The target was a nucleotidyltransferase domain-containing protein from a Bacteroidota bacterium, and the binder was a 93-residue helical miniprotein.

Target sequence: MVQQSQIDEIVRILAAECRPEKIILFGSHASGHANEDSDLDLAIVKQTDLPRFKRGREIRRALRSGGRRWAFPMDILVFTPDEMADLSGDPYSLVHEILATGKILYESEQPVRLAAQS

Starting binder: NKLERKLRRLYNRMARKFLRRLLSKGKKPTKKIRKLLDENADKVVEEIKKSGDPEFEEDVEEDEDDPDSPLYDAVKNLGPPYLDPVFRLLKQQ

This is the structural model for those sequences.
Amino acid sequence: MVQQSQIDEIVRILAAECRPEKIILFGSHASGHANEDSDLDLAIVKQTDLPRFKRGREIRRALRSGGRRWAFPMDILVFTPDEMADLSGDPYSLVHEILATGKILYESEQPVRLAAQS
Amino acid sequence: NKLERKLRRLYNRMARKFLRRLLSKGKKPTKKIRKLLDENADKVVEEIKKSGDPEFEEDVEEDEDDPDSPLYDAVKNLGPPYLDPVFRLLKQQ
């Protein structure tokens, strides 16, 4: 069974090393129906020029840094902000389901604070 | 070939895991849905093979049961958008 402290640690690692826009928990752990065999399902929102099939490499490296091994399977999906916006309008898309039922575990500060001129 | 068989096996594993989470317990995909999944597997395999990425070469050692394997990770990130038409069919049942 995945513990909340393990989820918190994963979020801390990814926020520090991958600097995503958002990390969203979805699936059975988000709905409260997780069991011992449930995957940890995370959607990562991150600006990138990489094609979808290459986006997981940096995530895997961050989670395995320092020789870490996680005792549970993880499904980690990476979407760009544009992909999230485009697909969120389709009620049949996985992205729409993730946004409708998921829980935001991490959200960066507004990335366009250049106009903040502060 | 050997890489293609690995990729299809991994895609089928990924798709089944997602479908189990999105279906009511005990519900099985119909023949129409299974055919669509096979067609999607072809597309995923083709995209990975076209990439020419050395991480996906046939002779690279790969633990297919490792959820963090580079091949499985690539399939997990590429495959889910191909599932959107499957979700549409499932919600119409």
């Amino acid at each position: 069974m995945v513990q909340q402290s393990q989820i918190d640690e994963i979020v801390r690692i990814l926020a520090a090393e991958c600097r995503p826009e958002k990390i969203i928990l979805f699936g059975s752990h988000a709905s409260g129906h997780a069991n011992e065999d449930s995957d940890l399902d995370l959607a990562i929102v991150k600006q990138t020029d990489l094609p979808r099939f290459k986006r997981g490499r940096e995530i895997r490296r961050a989670l395995r840094s320092g020789g870490r091994r996680w005792a549970f399977p993880m499904d980690i999906l990476v979407f760009t902000p544009d992909e999230m916006a485009d697909l969120s309008g389709d009620p049949y898309s996985l992205v729409h389901e993730i946004l409708a039922t998921g829980k935001i575990l991490y959200e960066s500060e507004q990335p366009v604070r250049l106009a903040a001129q502060s | 070939n050997k890489l293609e068989r690995k990729l299809r096996r991994l895609y089928n594993r990924m798709a089944r895991k997602f479908l189990r989470r999105l279906l009511s317990k005990g519900k099985k995909p119909t023949k129409k849905i299974r055919k669509l999944l096979d067609e999607n597997a072809d597309k995923v395999v083709e995209e990975i093979k076209k990439s020419g990425d050395p991480e996906f070469e046939e002779d690279v050692e790969e633990d297919e049961d490792d959820p963090d394997s580079p091949l499985y990770d690539a399939v997990k990130n590429l495959g889910p958008p191909y599932l959107d038409p499957v979700f549409r069919l499932l919600k119409q049942q």

The site on the target included a basic helical face, with Phe53 lying among Arg52, Lys54, Arg57 and Arg60. Nearby ran a strand, Met74 to Phe79, along with the acidic Asp39 and Asp41 and a stretch presenting Tyr92 and Leu94. Every structure and binding effect we will discuss was computed, and none was measured. At each step, mutations were made in the binder and compared with the incumbent, the best design up to that point.

## Step 1

Our model suggested that p.Lys17Pro, p.Lys25Arg and p.Arg88Glu together severely hindered recognition of the target. No reliable binding arrangement emerged. Binder Lys17 and Arg88 had formed salt bridges with target Asp39 and Asp90, while Lys25 had no steady partner. Proline may have disrupted the first helix, and glutamate may have repelled Asp90.

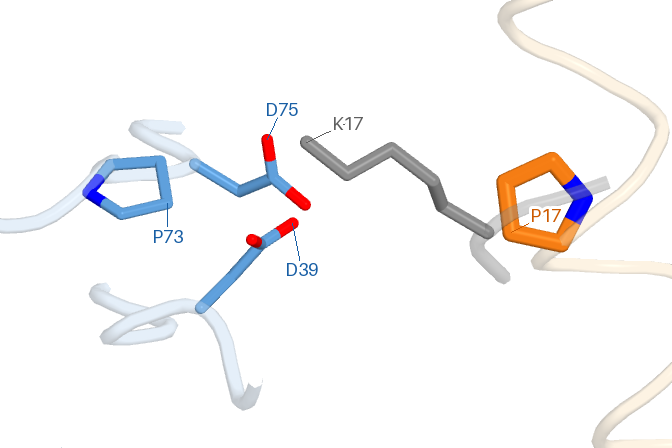
Here is p.Lys17Pro near target Asp39, Pro73 and Asp75, with the old side chain gray, the new one orange and target residues blue. Each close-up shows one of several predicted models, with close polar atoms joined by dashes; the discussion ignores those that don't recur across predictions.

## Step 2

Next came p.Asn77Asp with p.Pro81Thr. Verdict: a predicted loss, with the binder's placement uncertain. Binder Asn77 had hydrogen-bonded to the backbone of target Ile76 and Val78, and Pro81 had rested on target Arg52. An amide can both donate and accept hydrogen bonds, whereas aspartate only accepts, which may have spoiled the match.

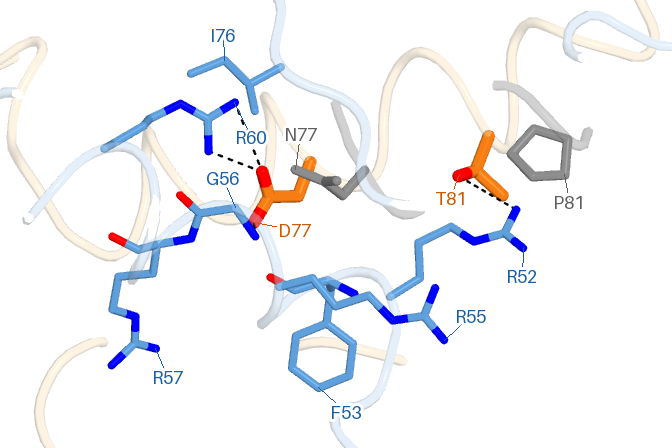
We see p.Asn77Asp and p.Pro81Thr near target Arg52, Phe53 and Ile76.

## Step 3

Per the model, p.Asp68Trp with p.Asn77Ile probably impaired recognition. Again the complex could not be placed with confidence. Binder Asp68 had shared a backbone hydrogen bond with target Arg60, and tryptophan removed a negative charge there. Isoleucine's side chain could make none of Asn77's hydrogen bonds, so either mutation could have been responsible.

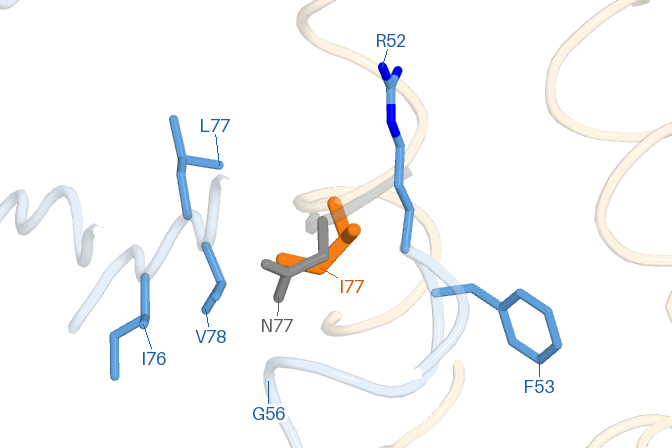
This is p.Asn77Ile beside target Ile76, Leu77 and Val78.

## Step 4

Given p.Ala74Lys and p.Arg88Gln, the model expected diminished binding and offered no trustworthy arrangement. Binder Ala74 had touched target Phe53, and lysine brought length and positive charge toward an already basic face. Neutral glutamine, meanwhile, could not reproduce Arg88's salt bridge to target Asp90.

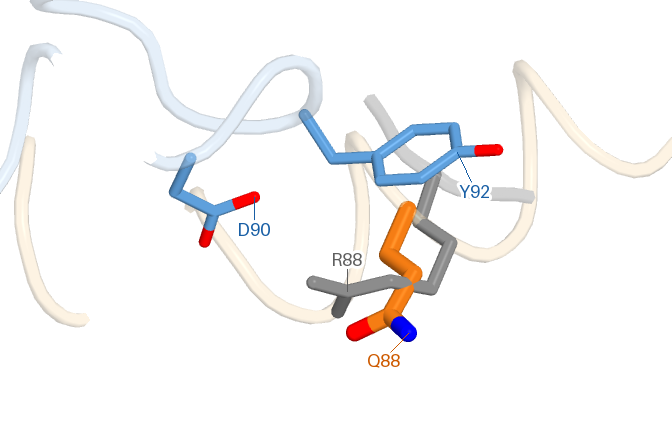
The view shows p.Arg88Gln with target Asp90 and Tyr92.

## Step 5

Our model suggested that p.Glu55Ala with p.Arg88Lys left recognition about the same, so the starting design remained the incumbent. Alanine gave up the binder's salt bridges from position 55 to target Arg57 and Arg60. Lys88 stayed against target Tyr92 but lost the bridge to Asp90. Apparently these charge pairs were dispensable here.

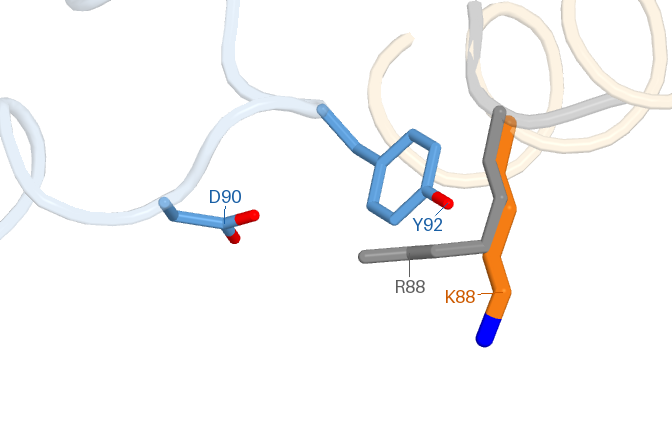
Here p.Arg88Lys appears with target Asp90 and Tyr92.

## Step 6

We turn to p.Arg21Lys, p.Leu22Phe and p.Pro67Thr. Verdict: a predicted gain, and all three were carried forward. In the binder's first helix, Lys21 preserved the salt bridge to target Asp41, and Phe22 reached target Leu94, where leucine had made no steady contact. In the loop, Thr67 gave up proline's contact with target Pro73. The added hydrophobic packing was a plausible cause, though it was never tested alone.

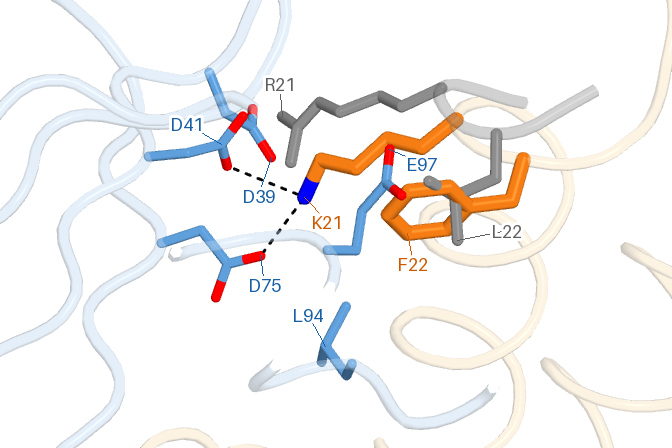
These are p.Arg21Lys and p.Leu22Phe, facing target Asp41, Leu94 and Glu97.

## Step 7

Per the model, p.Pro80Asp with p.Arg88Leu probably impaired recognition, and by a wide margin. Binder Pro80 had lain against target Leu77 and Phe79. Aspartate instead sat against Leu77 and Leu94, likely a costly place for a charge. Leu88 still touched target Tyr92 but could not pair with Asp90.

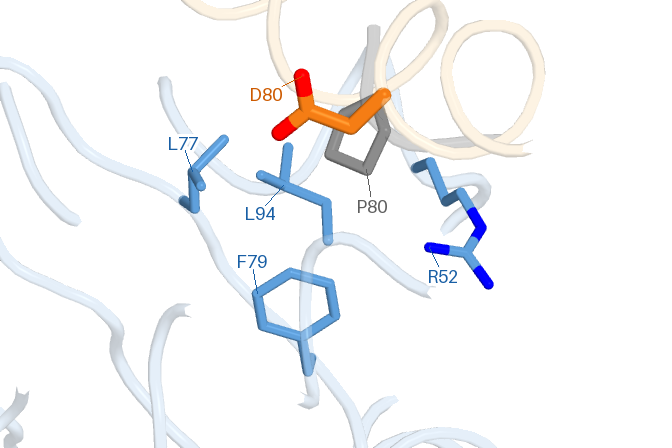
We see p.Pro80Asp among target Leu77, Phe79 and Leu94.

## Step 8

Given p.Arg20Tyr and p.Glu47Leu, the model expected diminished binding. Binder position 20 had no steady target contact before or after, and position 47, in the second helix, merely lost a glancing touch on target Phe53. Elsewhere, binder Phe87 shifted from target Tyr92 and Ser93 to Leu94. The contacts offered no clear explanation.

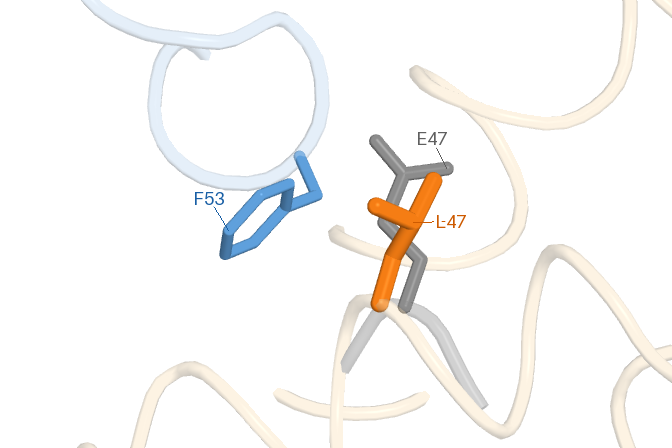
This is p.Glu47Leu near target Phe53.

## Step 9

Our model suggested that p.Asp68Glu, p.Lys76Tyr and p.Pro80Gly together made little difference to recognition, and they were not kept. The binder's longer Glu68 bridged to target Arg60 as well as Arg64. Tyr76 exchanged a hydrogen bond to the backbone of target Met74 for packing along Asp75, Ile76 and Leu77. Gly80 lost proline's packing and only grazed target Leu94.

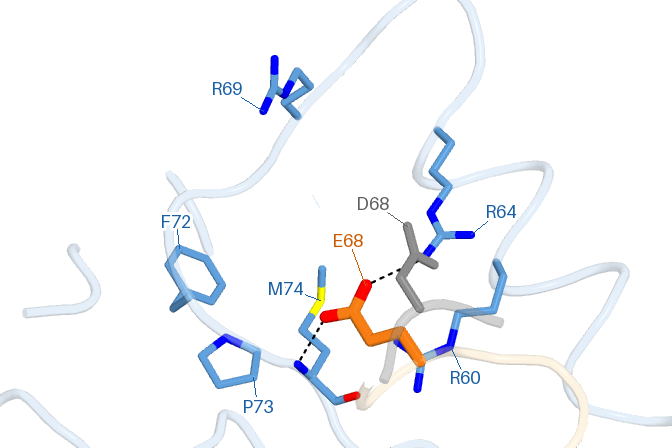
The view shows p.Asp68Glu with target Arg60, Arg64 and Met74.

## Step 10

Then came p.Ala74Tyr with p.Pro80Tyr. Verdict: a predicted loss. Binder Tyr74 still met target Phe53, while Tyr80 touched Phe79 and Leu94 but left Leu77. Salt bridges from binder Asp53 to target Lys54 and from binder Glu55 to target Arg60 disappeared. Perhaps the bulky rings displaced the binder's fourth helix.

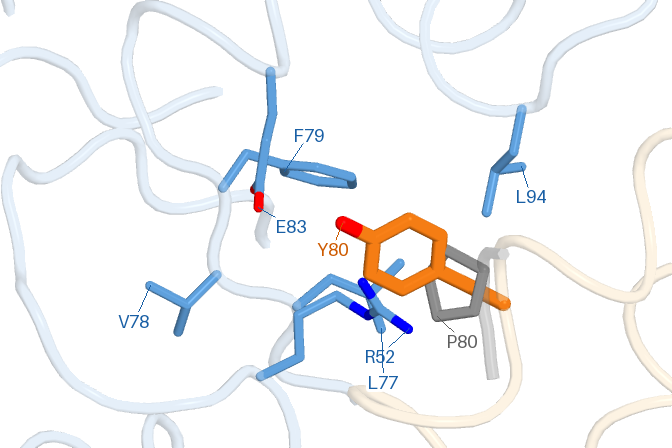
Here is p.Pro80Tyr among target Leu77, Phe79 and Leu94.

## Step 11

Per the model, p.Asp68Glu with p.Lys76Tyr probably impaired recognition. As in step 9, binder Glu68 paired with target Arg60 and Arg64, Tyr76 lay along the strand, and binder Glu55 lost its bridge to Arg60. The only sequence difference was that Pro80 remained, now out of contact with target Phe79. Glycine at 80 thus seemed to help in this particular background.

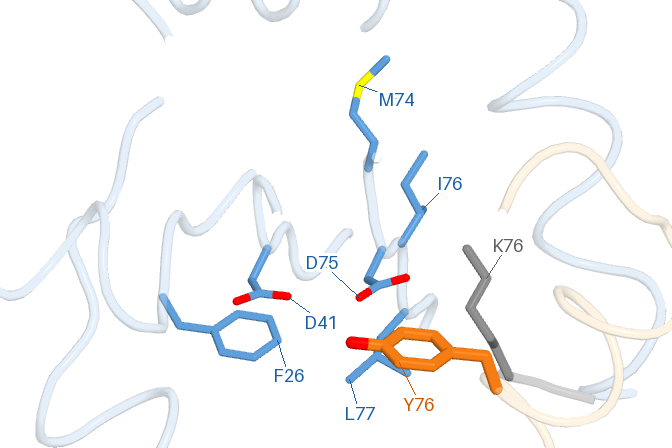
We see p.Lys76Tyr along target Asp75, Ile76 and Leu77.

## Step 12

Given p.Phe18Leu and p.Asp42Asn, the model expected greatly diminished binding. Neither binder position held a steady target contact in the incumbent or the variant, so contacts did not explain this. Phe18 had touched target Phe26, Leu77 and Leu94 in the starting design, and might have supported the binder's shape near that patch.

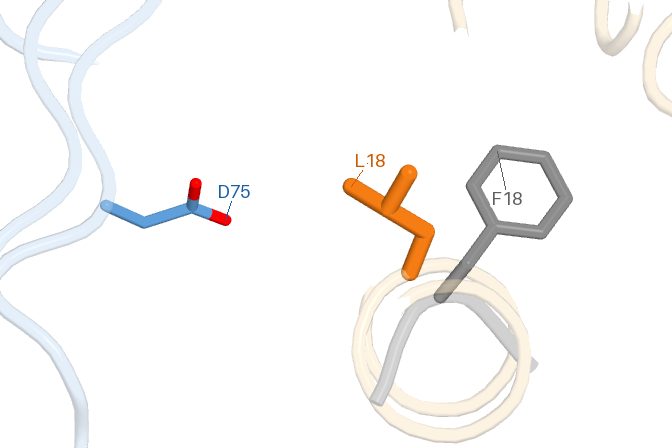
This is p.Phe18Leu, drawn with target Asp75.

## Step 13

Our model suggested that p.Ala74Asp with p.Gln92Trp hindered recognition. Binder Asp74 stayed on target Phe53 and added a salt bridge to Arg57, while Trp92 settled against target Tyr92, which glutamine had only brushed. However, binder Glu55 lost its bridge to target Arg60. A carboxylate pressed against Phe53 may have cost more than the new contacts returned.

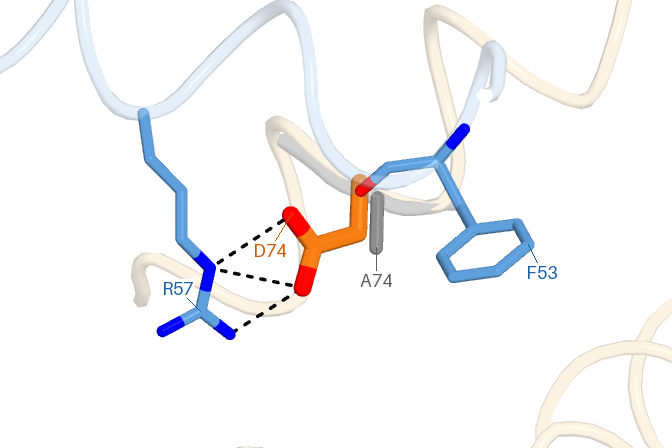
The view shows p.Ala74Asp beside target Phe53 and Arg57.

## Step 14

Now consider p.Lys76Tyr with p.Pro81Lys. Verdict: a predicted gain, giving a new incumbent. Binder Tyr76 again traded the hydrogen bond to target Met74 for packing on Asp75, Ile76 and Leu77, and Lys81 kept proline's contact with target Arg52. Binder Phe18 and Phe22 also gained contacts with target Leu77 and Phe26, respectively. Tyrosine had brought no gain alongside Glu68, so any benefit appeared to depend on the accompanying mutations.

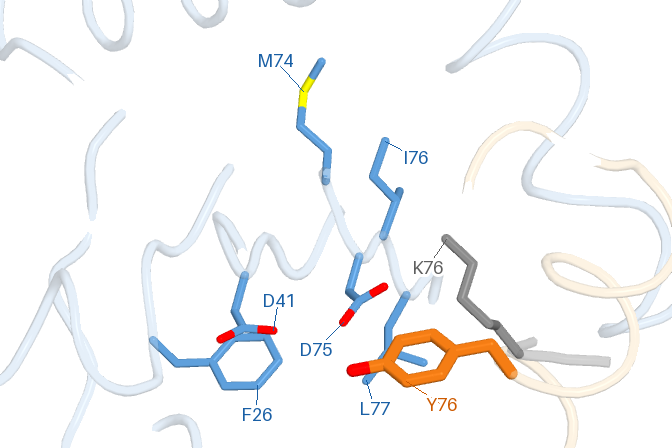
Here p.Lys76Tyr appears with target Phe26, Asp75, Ile76 and Leu77.

## Step 15

Per the model, p.Asp63Pro, p.Ala74Gly and p.Pro80Gly together probably impaired recognition. Binder loop position 63 had no steady partner either way, and Gly74 scarcely reached target Phe53. Gly80 surrendered packing on target Leu77, Phe79 and Leu94. That loss was a reasonable suspect, although glycine had been tolerated there in step 9.

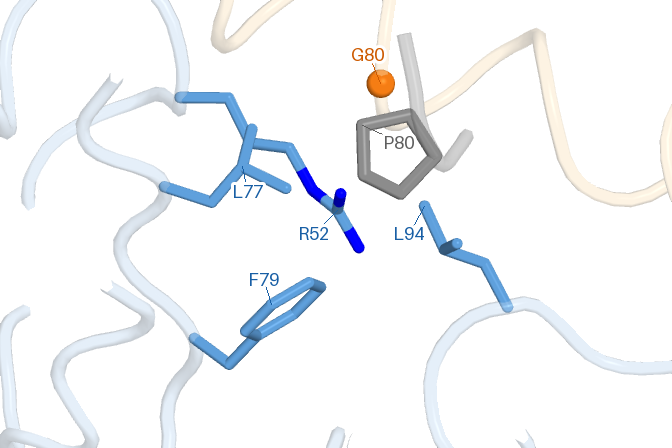
We see p.Pro80Gly with target Arg52, Leu77, Phe79 and Leu94.

## Step 16

Given p.Ala15Val and p.Ala74Gly, the model expected improved binding, and both were kept. Binder position 15 made no steady target contact as either residue, and Gly74 again had little contact with target Phe53. Binder Lys21 gained a salt bridge to target Asp75, but it had done so in step 15 too. Glycine may have allowed a closer fit, or valine may have steadied the fold; the contacts could not decide.

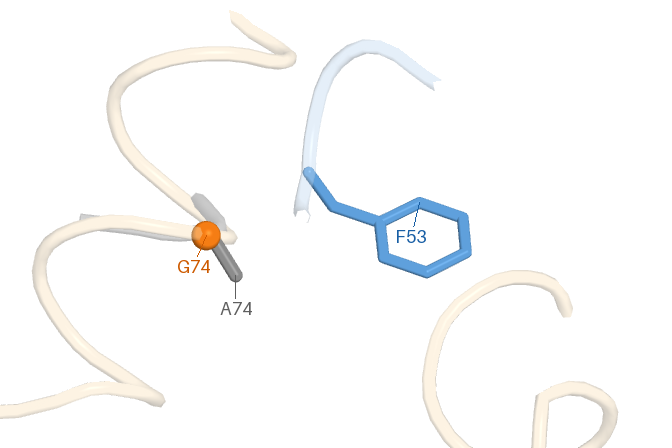
This is p.Ala74Gly opposite target Phe53.

## Step 17

Our model suggested that p.Glu55Gln, p.Pro80Met and p.Phe87Tyr together strongly hindered recognition. Binder Gln55 lost salt bridges to target Arg57 and Arg61, and Met80 lost contact with target Phe79. Tyr87 extended from target Leu94 to Tyr92 and Ser93 and hydrogen-bonded to Glu97, but binder Phe18 and Phe22 came away from target Leu77 and Phe26. Local additions may have disturbed the wider fit.

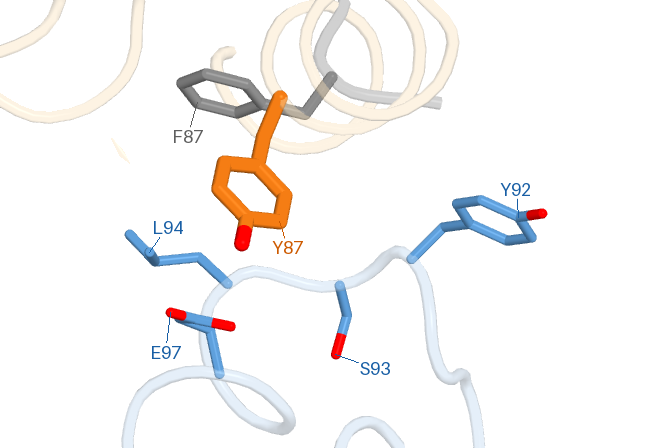
The view shows p.Phe87Tyr with target Tyr92, Ser93, Leu94 and Glu97.

## What the target asks of a binder

The best design came from step 16. It carried p.Ala15Val, p.Arg21Lys, p.Leu22Phe, p.Pro67Thr, p.Ala74Gly, p.Lys76Tyr and p.Pro81Lys, and was predicted to bind far better than the starting design, with a confidently modelled interface.

Final binder: NKLERKLRRLYNRMVRKFLRKFLSKGKKPTKKIRKLLDENADKVVEEIKKSGDPEFEEDVEEDEDDTDSPLYDGVYNLGPKYLDPVFRLLKQQ

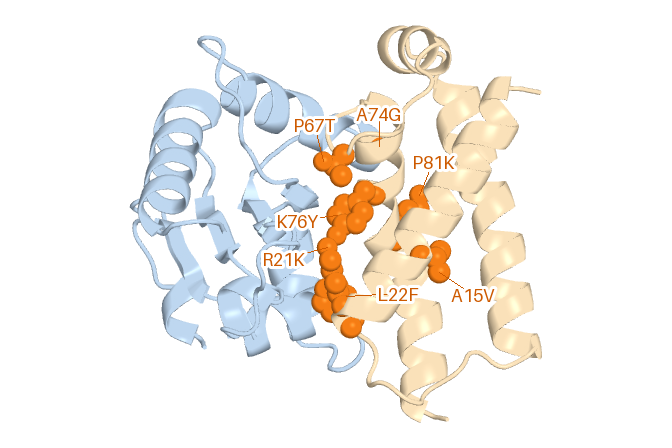
The whole final complex shows the target in pale blue, the binder in pale orange and the side chains that differ from the start as orange spheres.

So what did the predictions favor? First, they favored hydrophobic cover for the target's patch around Phe26, Leu77, Phe79 and Leu94, supplied by binder Phe18, Phe22, Pro80 and Phe87. Along the target's strand, the binder offered an aromatic ring at 76 and a backbone-binding amide at 77. Binder Ile48, Phe56 and Leu78 surrounded target Phe53, and a tiny residue at 74 fared best beside it.

Second, they favored complementary charge. Binder Lys17 and Lys21 faced target Asp39, Asp41 and Asp75, and binder Arg88 faced target Asp90. The binder's acidic positions 53, 55, 68 and 73 met the target's basic helix, although some individual bridges proved expendable.

Because mutations always came in groups, the cautions remain inferences. The predictions argued against replacing binder Asn77 or Phe18, putting proline at 17, enlarging or charging 74 or 80, and removing the positive charge at 88. They also argued against trusting an extra contact without checking what it displaced.